# Shaping a minibinder for a Paraprevotella acyltransferase

The surface the binder covers lies at the N-terminal end of an acyltransferase from Paraprevotella, where short strands alternate with loops. The target sequence shown may represent just one domain of the enzyme.

Target: MLSIGNDCTFSSTIIDVRKSVAIGNGCTFEDGVVIIDSDAHSLDFRDRRISEKDEANKINAAILIGDNVHVCIGSLILKGVTIGNNVRIGPYAVVTKSIPDNCVVEGNPARRTGYV

Starting binder, 93 residues: QVMRMIIRSLNGKTLSSKGVKIINEIVEIIESMAKEGKRDPRKSAREIRKRVRELLKKNGVDDLSVDVDIREVPEDDDDDDYDWFFIPYIKLK

Computed backbone of the complex, before any changes:
Amino acid sequence: MLSIGNDCTFSSTIIDVRKSVAIGNGCTFEDGVVIIDSDAHSLDFRDRRISEKDEANKINAAILIGDNVHVCIGSLILKGVTIGNNVRIGPYAVVTKSIPDNCVVEGNPARRTGYV
Amino acid sequence: QVMRMIIRSLNGKTLSSKGVKIINEIVEIIESMAKEGKRDPRKSAREIRKRVRELLKKNGVDDLSVDVDIREVPEDDDDDDYDWFFIPYIKLK
Repeated sequence: MLSIGNDCTFSSTIIDVRKSVAIGNGCTFEDGVVIIDSDAHSLDFRDRRISEKDEANKINAAILIGDNVHVCIGSLILKGVTIGNNVRIGPYAVVTKSIPDNCVVEGNPARRTGYV
Repeated sequence: QVMRMIIRSLNGKTLSSKGVKIINEIVEIIESMAKEGKRDPRKSAREIRKRVRELLKKNGVDDLSVDVDIREVPEDDDDDDYDWFFIPYIKLK
């Protein structure tokens, strides 16, 4: 499932959804941003056979993005991340962990460098 | 099933409220049809295009255009329904 709030701006963006991606209102996604809620191997239907043994939800994990989030050029948002409201993600960041409200994060892996 | 959405915006244009609702409804149509399309993905793609066109017309949406394509490129080792992706291309006018 993919849902997108109002007043969002998208440049050339890839949203690759296998479980769920939800985006709030007033978000901006610059060129080259990729949002992906799975590992590459999750295309294999045989993964379904092993899901009970494997803590099954770790292969695909939902992405939740709040309101007024700005994702700068080339950044990557990975599975299971919840991004709060009023967050700025700096250029070419790799977001592997959830981000609280009102943060500025940068780098690979993304770490908080400030507040908005 | 994998759904890859490619959004193409010139000059940072913003989706209208109607545009966002249409995207969400297009996603729902594709996800529903993907479950039913395992027998005949080309037929499912034609029906998706028809529903999307009707949806745009019914809602008076003229500030975006939508193409829906099928990628028939499976992983190397499969033998069945793995060979189709529905790819909405959304262009803001």

All structures and outcomes here come from computer models of the interface, not from measurements. Each mutant is made from, and compared with, the best design so far, called the template. The first template is the starting binder, which has no reliably predicted position on the target. Target residues are always marked as such; all others belong to the binder.

## Leu15 to Tyr and Ile23 to Met

What happens with Tyr at loop position 15 and Met at position 23 in the first helix? The pair is predicted to be deleterious. Neither mutant nor template docks convincingly, so no contacts explain the difference. The template stands.

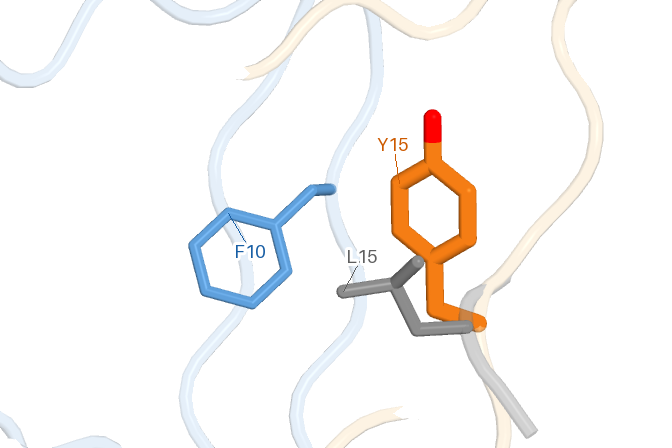
Leu15 to Tyr near target Phe10, with the old binder laid onto the new pose; close-ups show old side chains in gray, new ones in orange and target residues in blue. Here and below, any dashes link polar atoms that lie close in one sampled model; the discussion ignores those that don't recur across predictions.

## Met5 to Val and Ile7 to Leu

How does the first strand take Val at 5 and Leu at 7? Computed binding goes up, and a defined pose appears. Val5 rests against target Leu2 and makes backbone hydrogen bonding with target Ile15. Leu7 meets target Phe10, while its backbone pairs with target Ser12 and Thr13.

This suggests a strand held along the target by its backbone, with hydrophobic side chains buried beside it. Neither edit can be credited alone, and both enter the template.

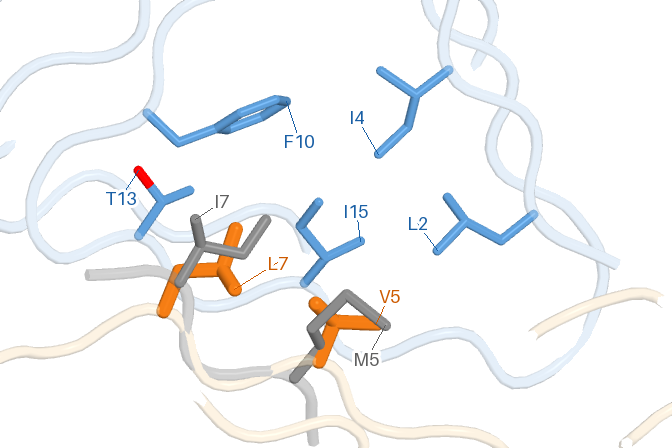
Met5 to Val and Ile7 to Leu, with target Leu2, Ile4, Phe10, Thr13 and Ile15.

## Gln1 to Ser and Ser9 to Leu

What about Ser at the N-terminus and Leu at strand position 9? Predicted affinity is lower. Gln1 only grazes target Val17 and Arg18 in the template, as Ser9 does target Ser12, yet the mutant has no reliable pose. Such faint contacts do not explain the loss, and both edits are dropped.

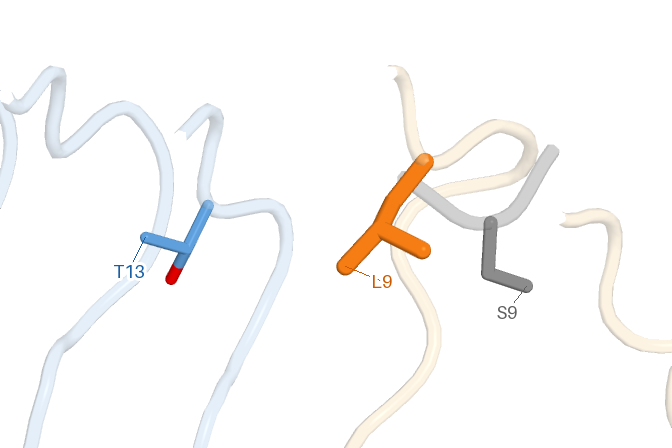
Ser9 to Leu near target Thr13, with the mutant laid onto the template's pose.

## Val2 to Gly and Ser9 to Leu

How does Leu9 fare alongside Gly at position 2? This combination is computed to be unfavorable. Val2 lies against target Arg18 in the template, and the mutant's placement is uncertain. Gly removes that side chain and generally loosens strands, but Leu9, common to this mutant and the previous one, is also a suspect. Neither edit stays.

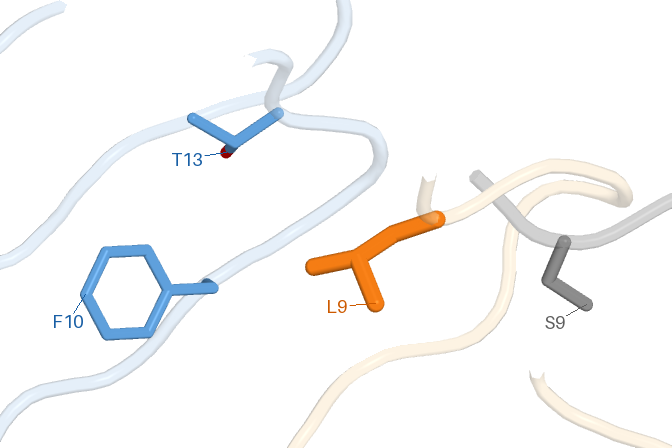
Ser9 to Leu near target Phe10 and Thr13, with the mutant laid onto the template's pose.

## Met3 to Ser and Phe85 to Leu

What follows from two smaller side chains, Ser3 and Leu85? Computed binding goes down, with no dependable pose. In the template, Met3 covers target Leu2 and pairs its backbone with target Val17. Small, polar Ser probably cannot supply that cover. Phe85, in the third strand, has no consistent target contact, though it could matter to the fold. The template is unchanged.

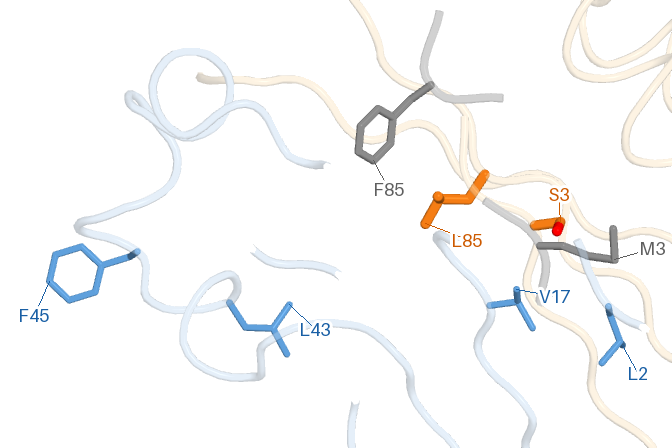
Met3 to Ser and Phe85 to Leu, with target Leu2, Val17, Leu43 and Phe45.

## Leu7 to Lys and Glu31 to His

What do Lys in the first strand and His in the first helix do? They are predicted to be strongly deleterious. The template sets Leu7 against target Phe10 and Glu31 against target Met1, while the mutant has no settled position. Burying a charge in Leu7's hydrophobic spot is a plausible cost, although His31 may contribute. Both are discarded.

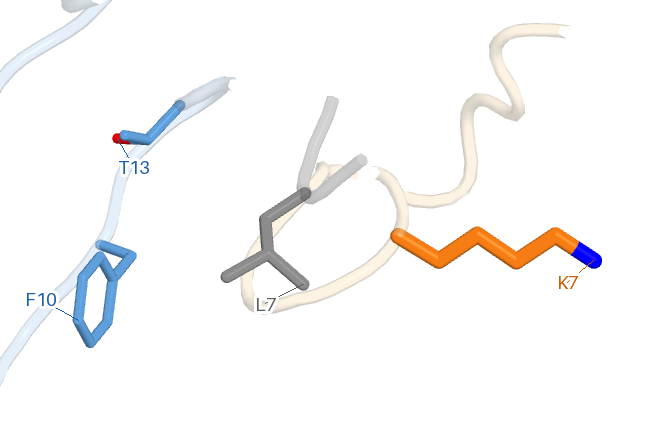
Leu7 to Lys, with target Phe10 and Thr13.

## Glu31 to Ile and Pro74 to Arg

How about Ile at 31, with Arg at 74 in the second strand? Predicted affinity is much lower, and the docking becomes uncertain. Glu31 lies on target Met1 in the template, and Pro74 on target Arg46. Arg74 could bring like charges together, and Ile31 gives up a polar group near the target's N-terminus. Either might be responsible, and neither is kept.

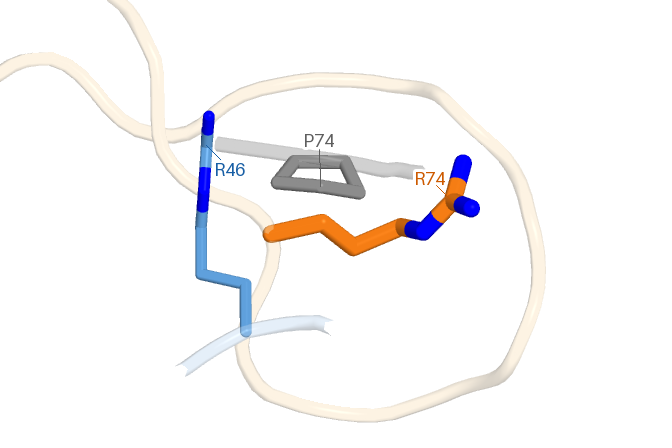
Pro74 to Arg near target Arg46, with the mutant laid onto the template's pose.

## Arg4 to Ser and Leu7 to Ala

What if strand positions 4 and 7 are both trimmed? Computed binding goes down sharply, and no clear pose remains. The template's Arg4 forms a salt bridge with target Asp16, despite the like charge of target Arg18 nearby. Ser cannot make that bridge, and Ala7 probably falls short of target Phe10. The template keeps Arg4 and Leu7.

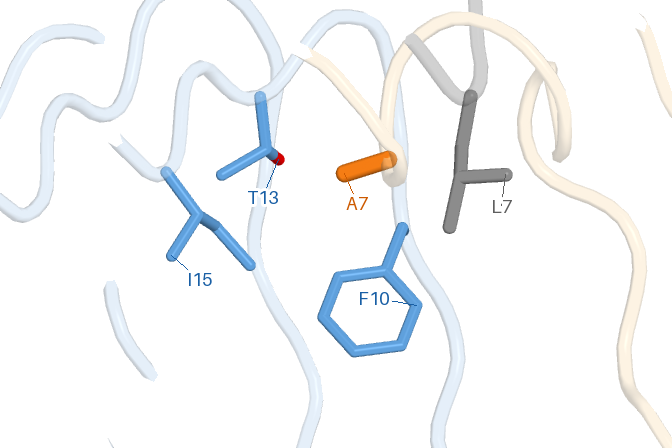
Leu7 to Ala, with target Phe10, Thr13 and Ile15.

## Leu7 to Lys and Val27 to Phe

How does Lys7 do with Phe at helix position 27? The pair is computed to be highly unfavorable and is set aside. Leu7 touches target Phe10 and Val27 touches target Leu2 in the template, but the mutant cannot be placed reliably. Every mutant giving up Leu7 has dropped steeply, which points to Lys7 and says little about Phe27.

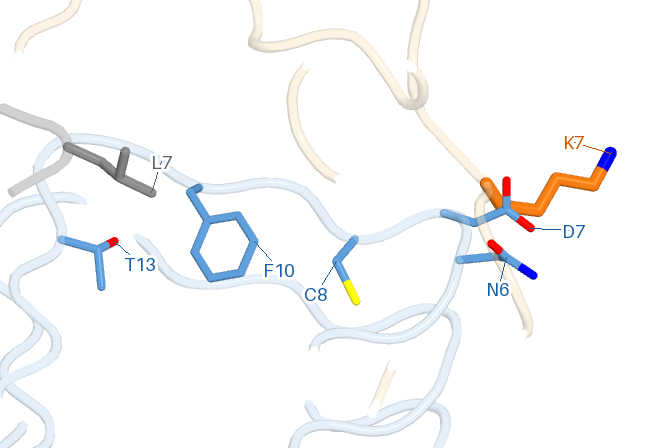
Leu7 to Lys near target Asn6, Asp7, Cys8, Phe10 and Thr13, with the mutant laid onto the template's pose.

## Met3 to Leu and Ile6 to Gln

What comes of Leu3 and Gln6 in the first strand? Predicted affinity is lower, without a trustworthy pose. In the template, Met3 lies on target Leu2 and Ile6 just brushes target Thr13. Leu is still hydrophobic, so Met's flexible shape may matter, or Gln6 may support the strand less well than Ile. The edits are not retained.

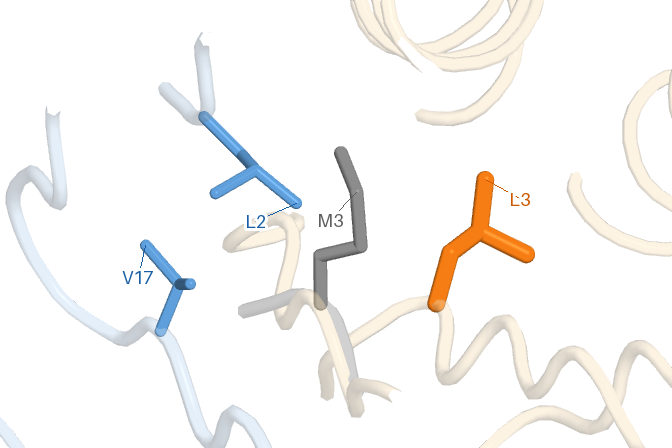
Met3 to Leu near target Leu2 and Val17, with the mutant laid onto the template's pose.

## Arg8 to Lys and Asn24 to Arg

What is the effect of Lys at strand position 8 and Arg at helix position 24? Computed binding goes far down, and the pose is no longer clear. The template's Arg8 only skims target Ser12 and Ile14, whereas Asn24 hydrogen-bonds to the backbone of target Ile4. Replacing that compact amide with a long, charged side chain seems the likelier cause. The template stays.

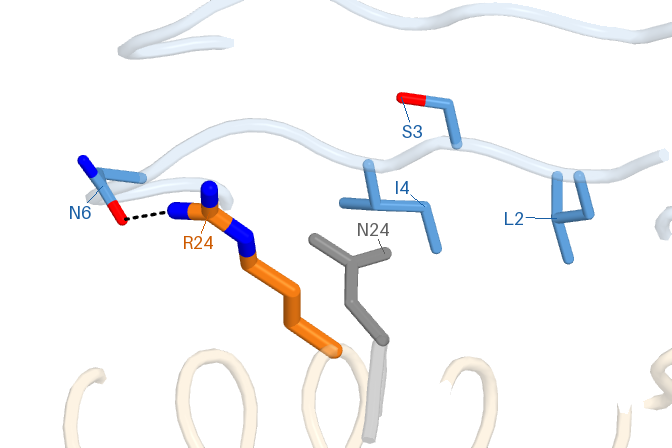
Asn24 to Arg, with target Leu2, Ser3, Ile4 and Asn6.

## Ile6 to Phe and Arg8 to Asp

How does the strand respond to an aromatic ring at 6 and a charge reversal at 8? The pair is predicted to be beneficial. Where Ile6 hardly reached target Thr13, Phe6 lies against target Ser12 and Ile14, plausibly covering more nonpolar surface. Asp8 touches target Ser11 and Ser12 only lightly, much as Arg8 made only faint contact.

The pose also shifts. Arg4 gains contact with target Ile14, and Ser9 hydrogen-bonds to the backbone of target Phe10 and Ser11, while Asn24 loses its bond to target Ile4. The gain cannot be assigned to one edit, and both go into the template.

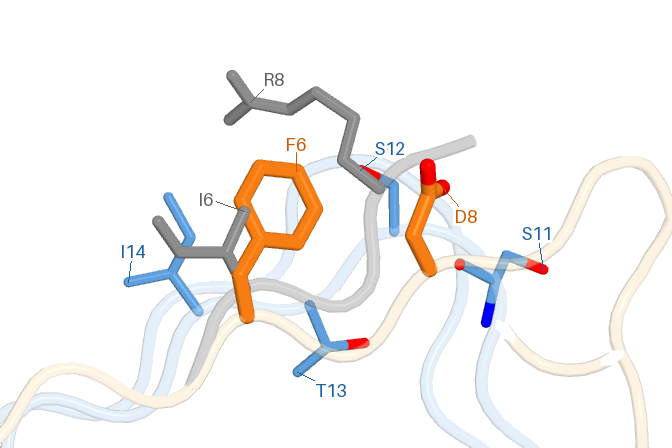
Ile6 to Phe and Arg8 to Asp, with target Ser11, Ser12, Thr13 and Ile14.

## Val2 to Tyr and Arg4 to Tyr

What do two tyrosines early in the strand bring? Predicted affinity is far lower. Like Val2, Tyr2 contacts target Arg18, and it adds packing and a hydrogen bond with target Asp16. Tyr4 still touches target Ile14 and Asp16 but cannot form Arg4's salt bridge. Ser9 also loses its backbone pairing with target Ser11.

The new contacts, including Val20 against target Ile4, apparently do not compensate. As with Ser4, the result fits a need for positive charge at position 4. Neither edit is adopted.

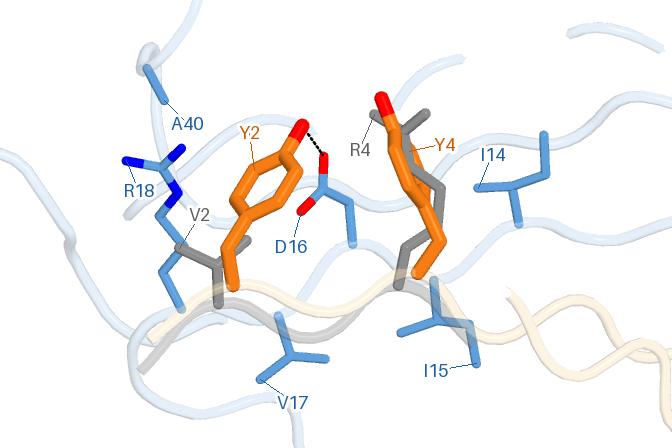
Val2 to Tyr and Arg4 to Tyr, with target Ile14, Ile15, Asp16, Val17, Arg18 and Ala40.

## Ile23 to Leu and Val27 to Phe

What happens with Leu23 and Phe27, a helical turn apart? Computed binding goes up greatly. Val27 reached only target Leu2, but Phe27 spans target Leu2 and Ile4. Leu23 brushes target Ile4, where Ile23 had no lasting contact.

In the strand, Val2 gains backbone pairing with target Val17, Met3 meets target Leu2, and Leu7 reaches target Ile4. Hydrogen bonds from Ser9, Lys13 and Thr14 to target Ser11, Phe10 and Thr9, respectively, are lost. Helix and strand seem to close around a shared hydrophobic patch, which also suggests that Lys7 caused the earlier drop with Phe27. Both edits join the template.

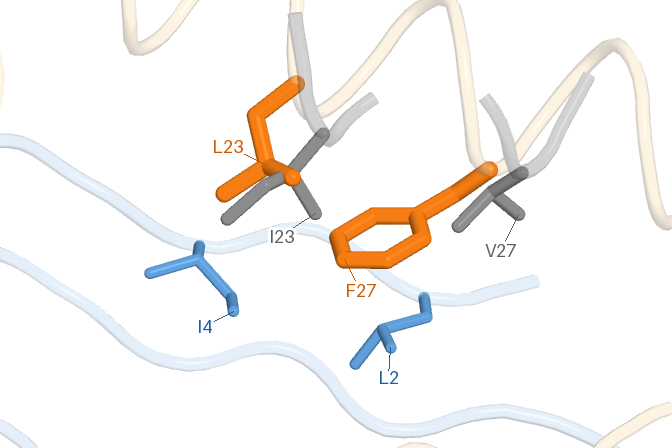
Ile23 to Leu and Val27 to Phe, with target Leu2 and Ile4.

## Lys13 to Arg and Val20 to Thr

How do Arg at loop position 13 and Thr at helix position 20 fare? They are predicted to be strongly deleterious. Val20 sits snugly on target Gly5, whereas the more polar Thr only skims target Ile4 through Asp7. Arg13, like Lys13, makes only faint contact around target Cys8.

Thr14 and Leu15 gain hydrogen bonds to target Thr9 and Cys8, respectively. However, Leu7 loses target Ile4 and Ile15, and Val2 unpairs from target Val17. Gains in the loop appear not to repay weaker seating of the strand, and the template is retained.

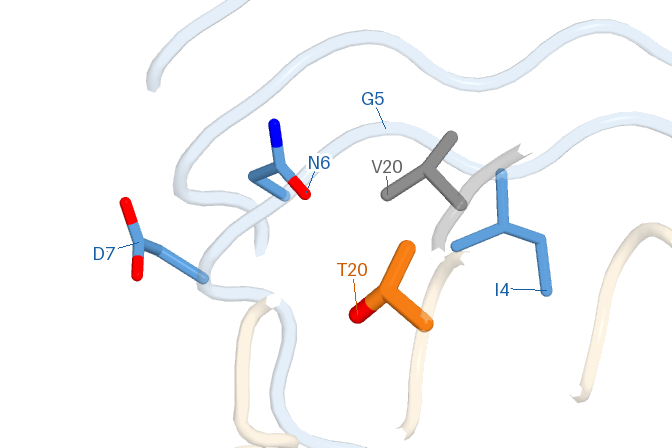
Val20 to Thr, with target Ile4, Gly5, Asn6 and Asp7.

## Phe27 to Leu and Glu31 to Gln

What results from Leu27 and Gln31 in the helix? The pair is computed to be highly unfavorable. Leu27 keeps contact with target Leu2 but, like Val, misses target Ile4. Glu31 lies on target Met1 and hydrogen-bonds to its backbone, while Gln31 makes no stable contact.

Leu7 again loses target Ile4 and Ile15, and Val2 its pairing with target Val17, despite new contacts from Phe6 and Thr14. Both the ring and the carboxylate may matter, and the template keeps them.

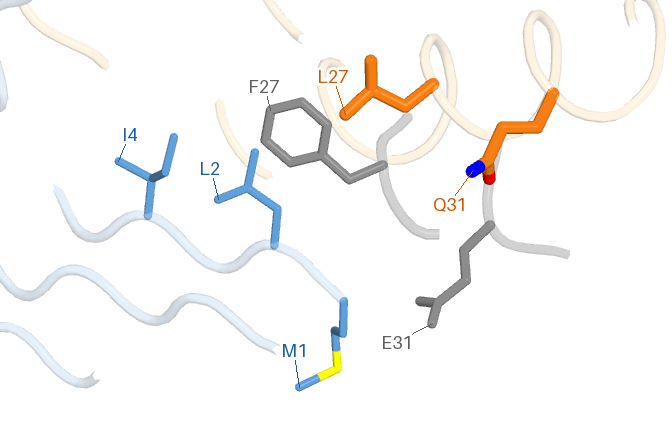
Phe27 to Leu and Glu31 to Gln, with target Met1, Leu2 and Ile4.

## What this target wants from a binder

The best design carries Val5, Phe6, Leu7, Asp8, Leu23 and Phe27. Its interface is confidently modelled, and its predicted affinity is far higher than the starting binder's.

Final binder: QVMRVFLDSLNGKTLSSKGVKILNEIFEIIESMAKEGKRDPRKSAREIRKRVRELLKKNGVDDLSVDVDIREVPEDDDDDDYDWFFIPYIKLK

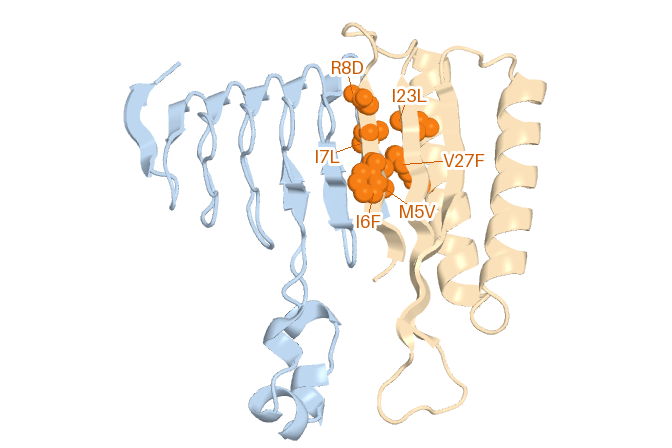
The final complex, with the target in pale blue, the binder in pale orange and side chains that differ from the start as orange spheres.

The predictions favor a binder strand, positions 2 to 9, whose backbone pairs with the target between Phe10 and Val17. Hydrophobic Met3, Val5 and Leu7 together cover target Leu2, Ile4, Phe10 and Ile15. On the strand's other face, aromatic Phe6 lies on target Ile14, and positively charged Arg4 bridges to target Asp16.

In the helix, they favor nonpolar Val20 against target Gly5, compact Asn24 at the backbone of target Ile4, a ring at 27 spanning target Leu2 and Ile4, and acidic Glu31 at target Met1.

Because every edit came with a partner, the cautions are inferences. The predictions argue against a charged or tiny side chain at 7, a neutral one at 4, Leu at 9, Arg at 24 and replacing Met3 or Glu31. Above all, they disfavor trading the hydrophobic cover of target Leu2 and Ile4 for extra contacts at the edge of the site.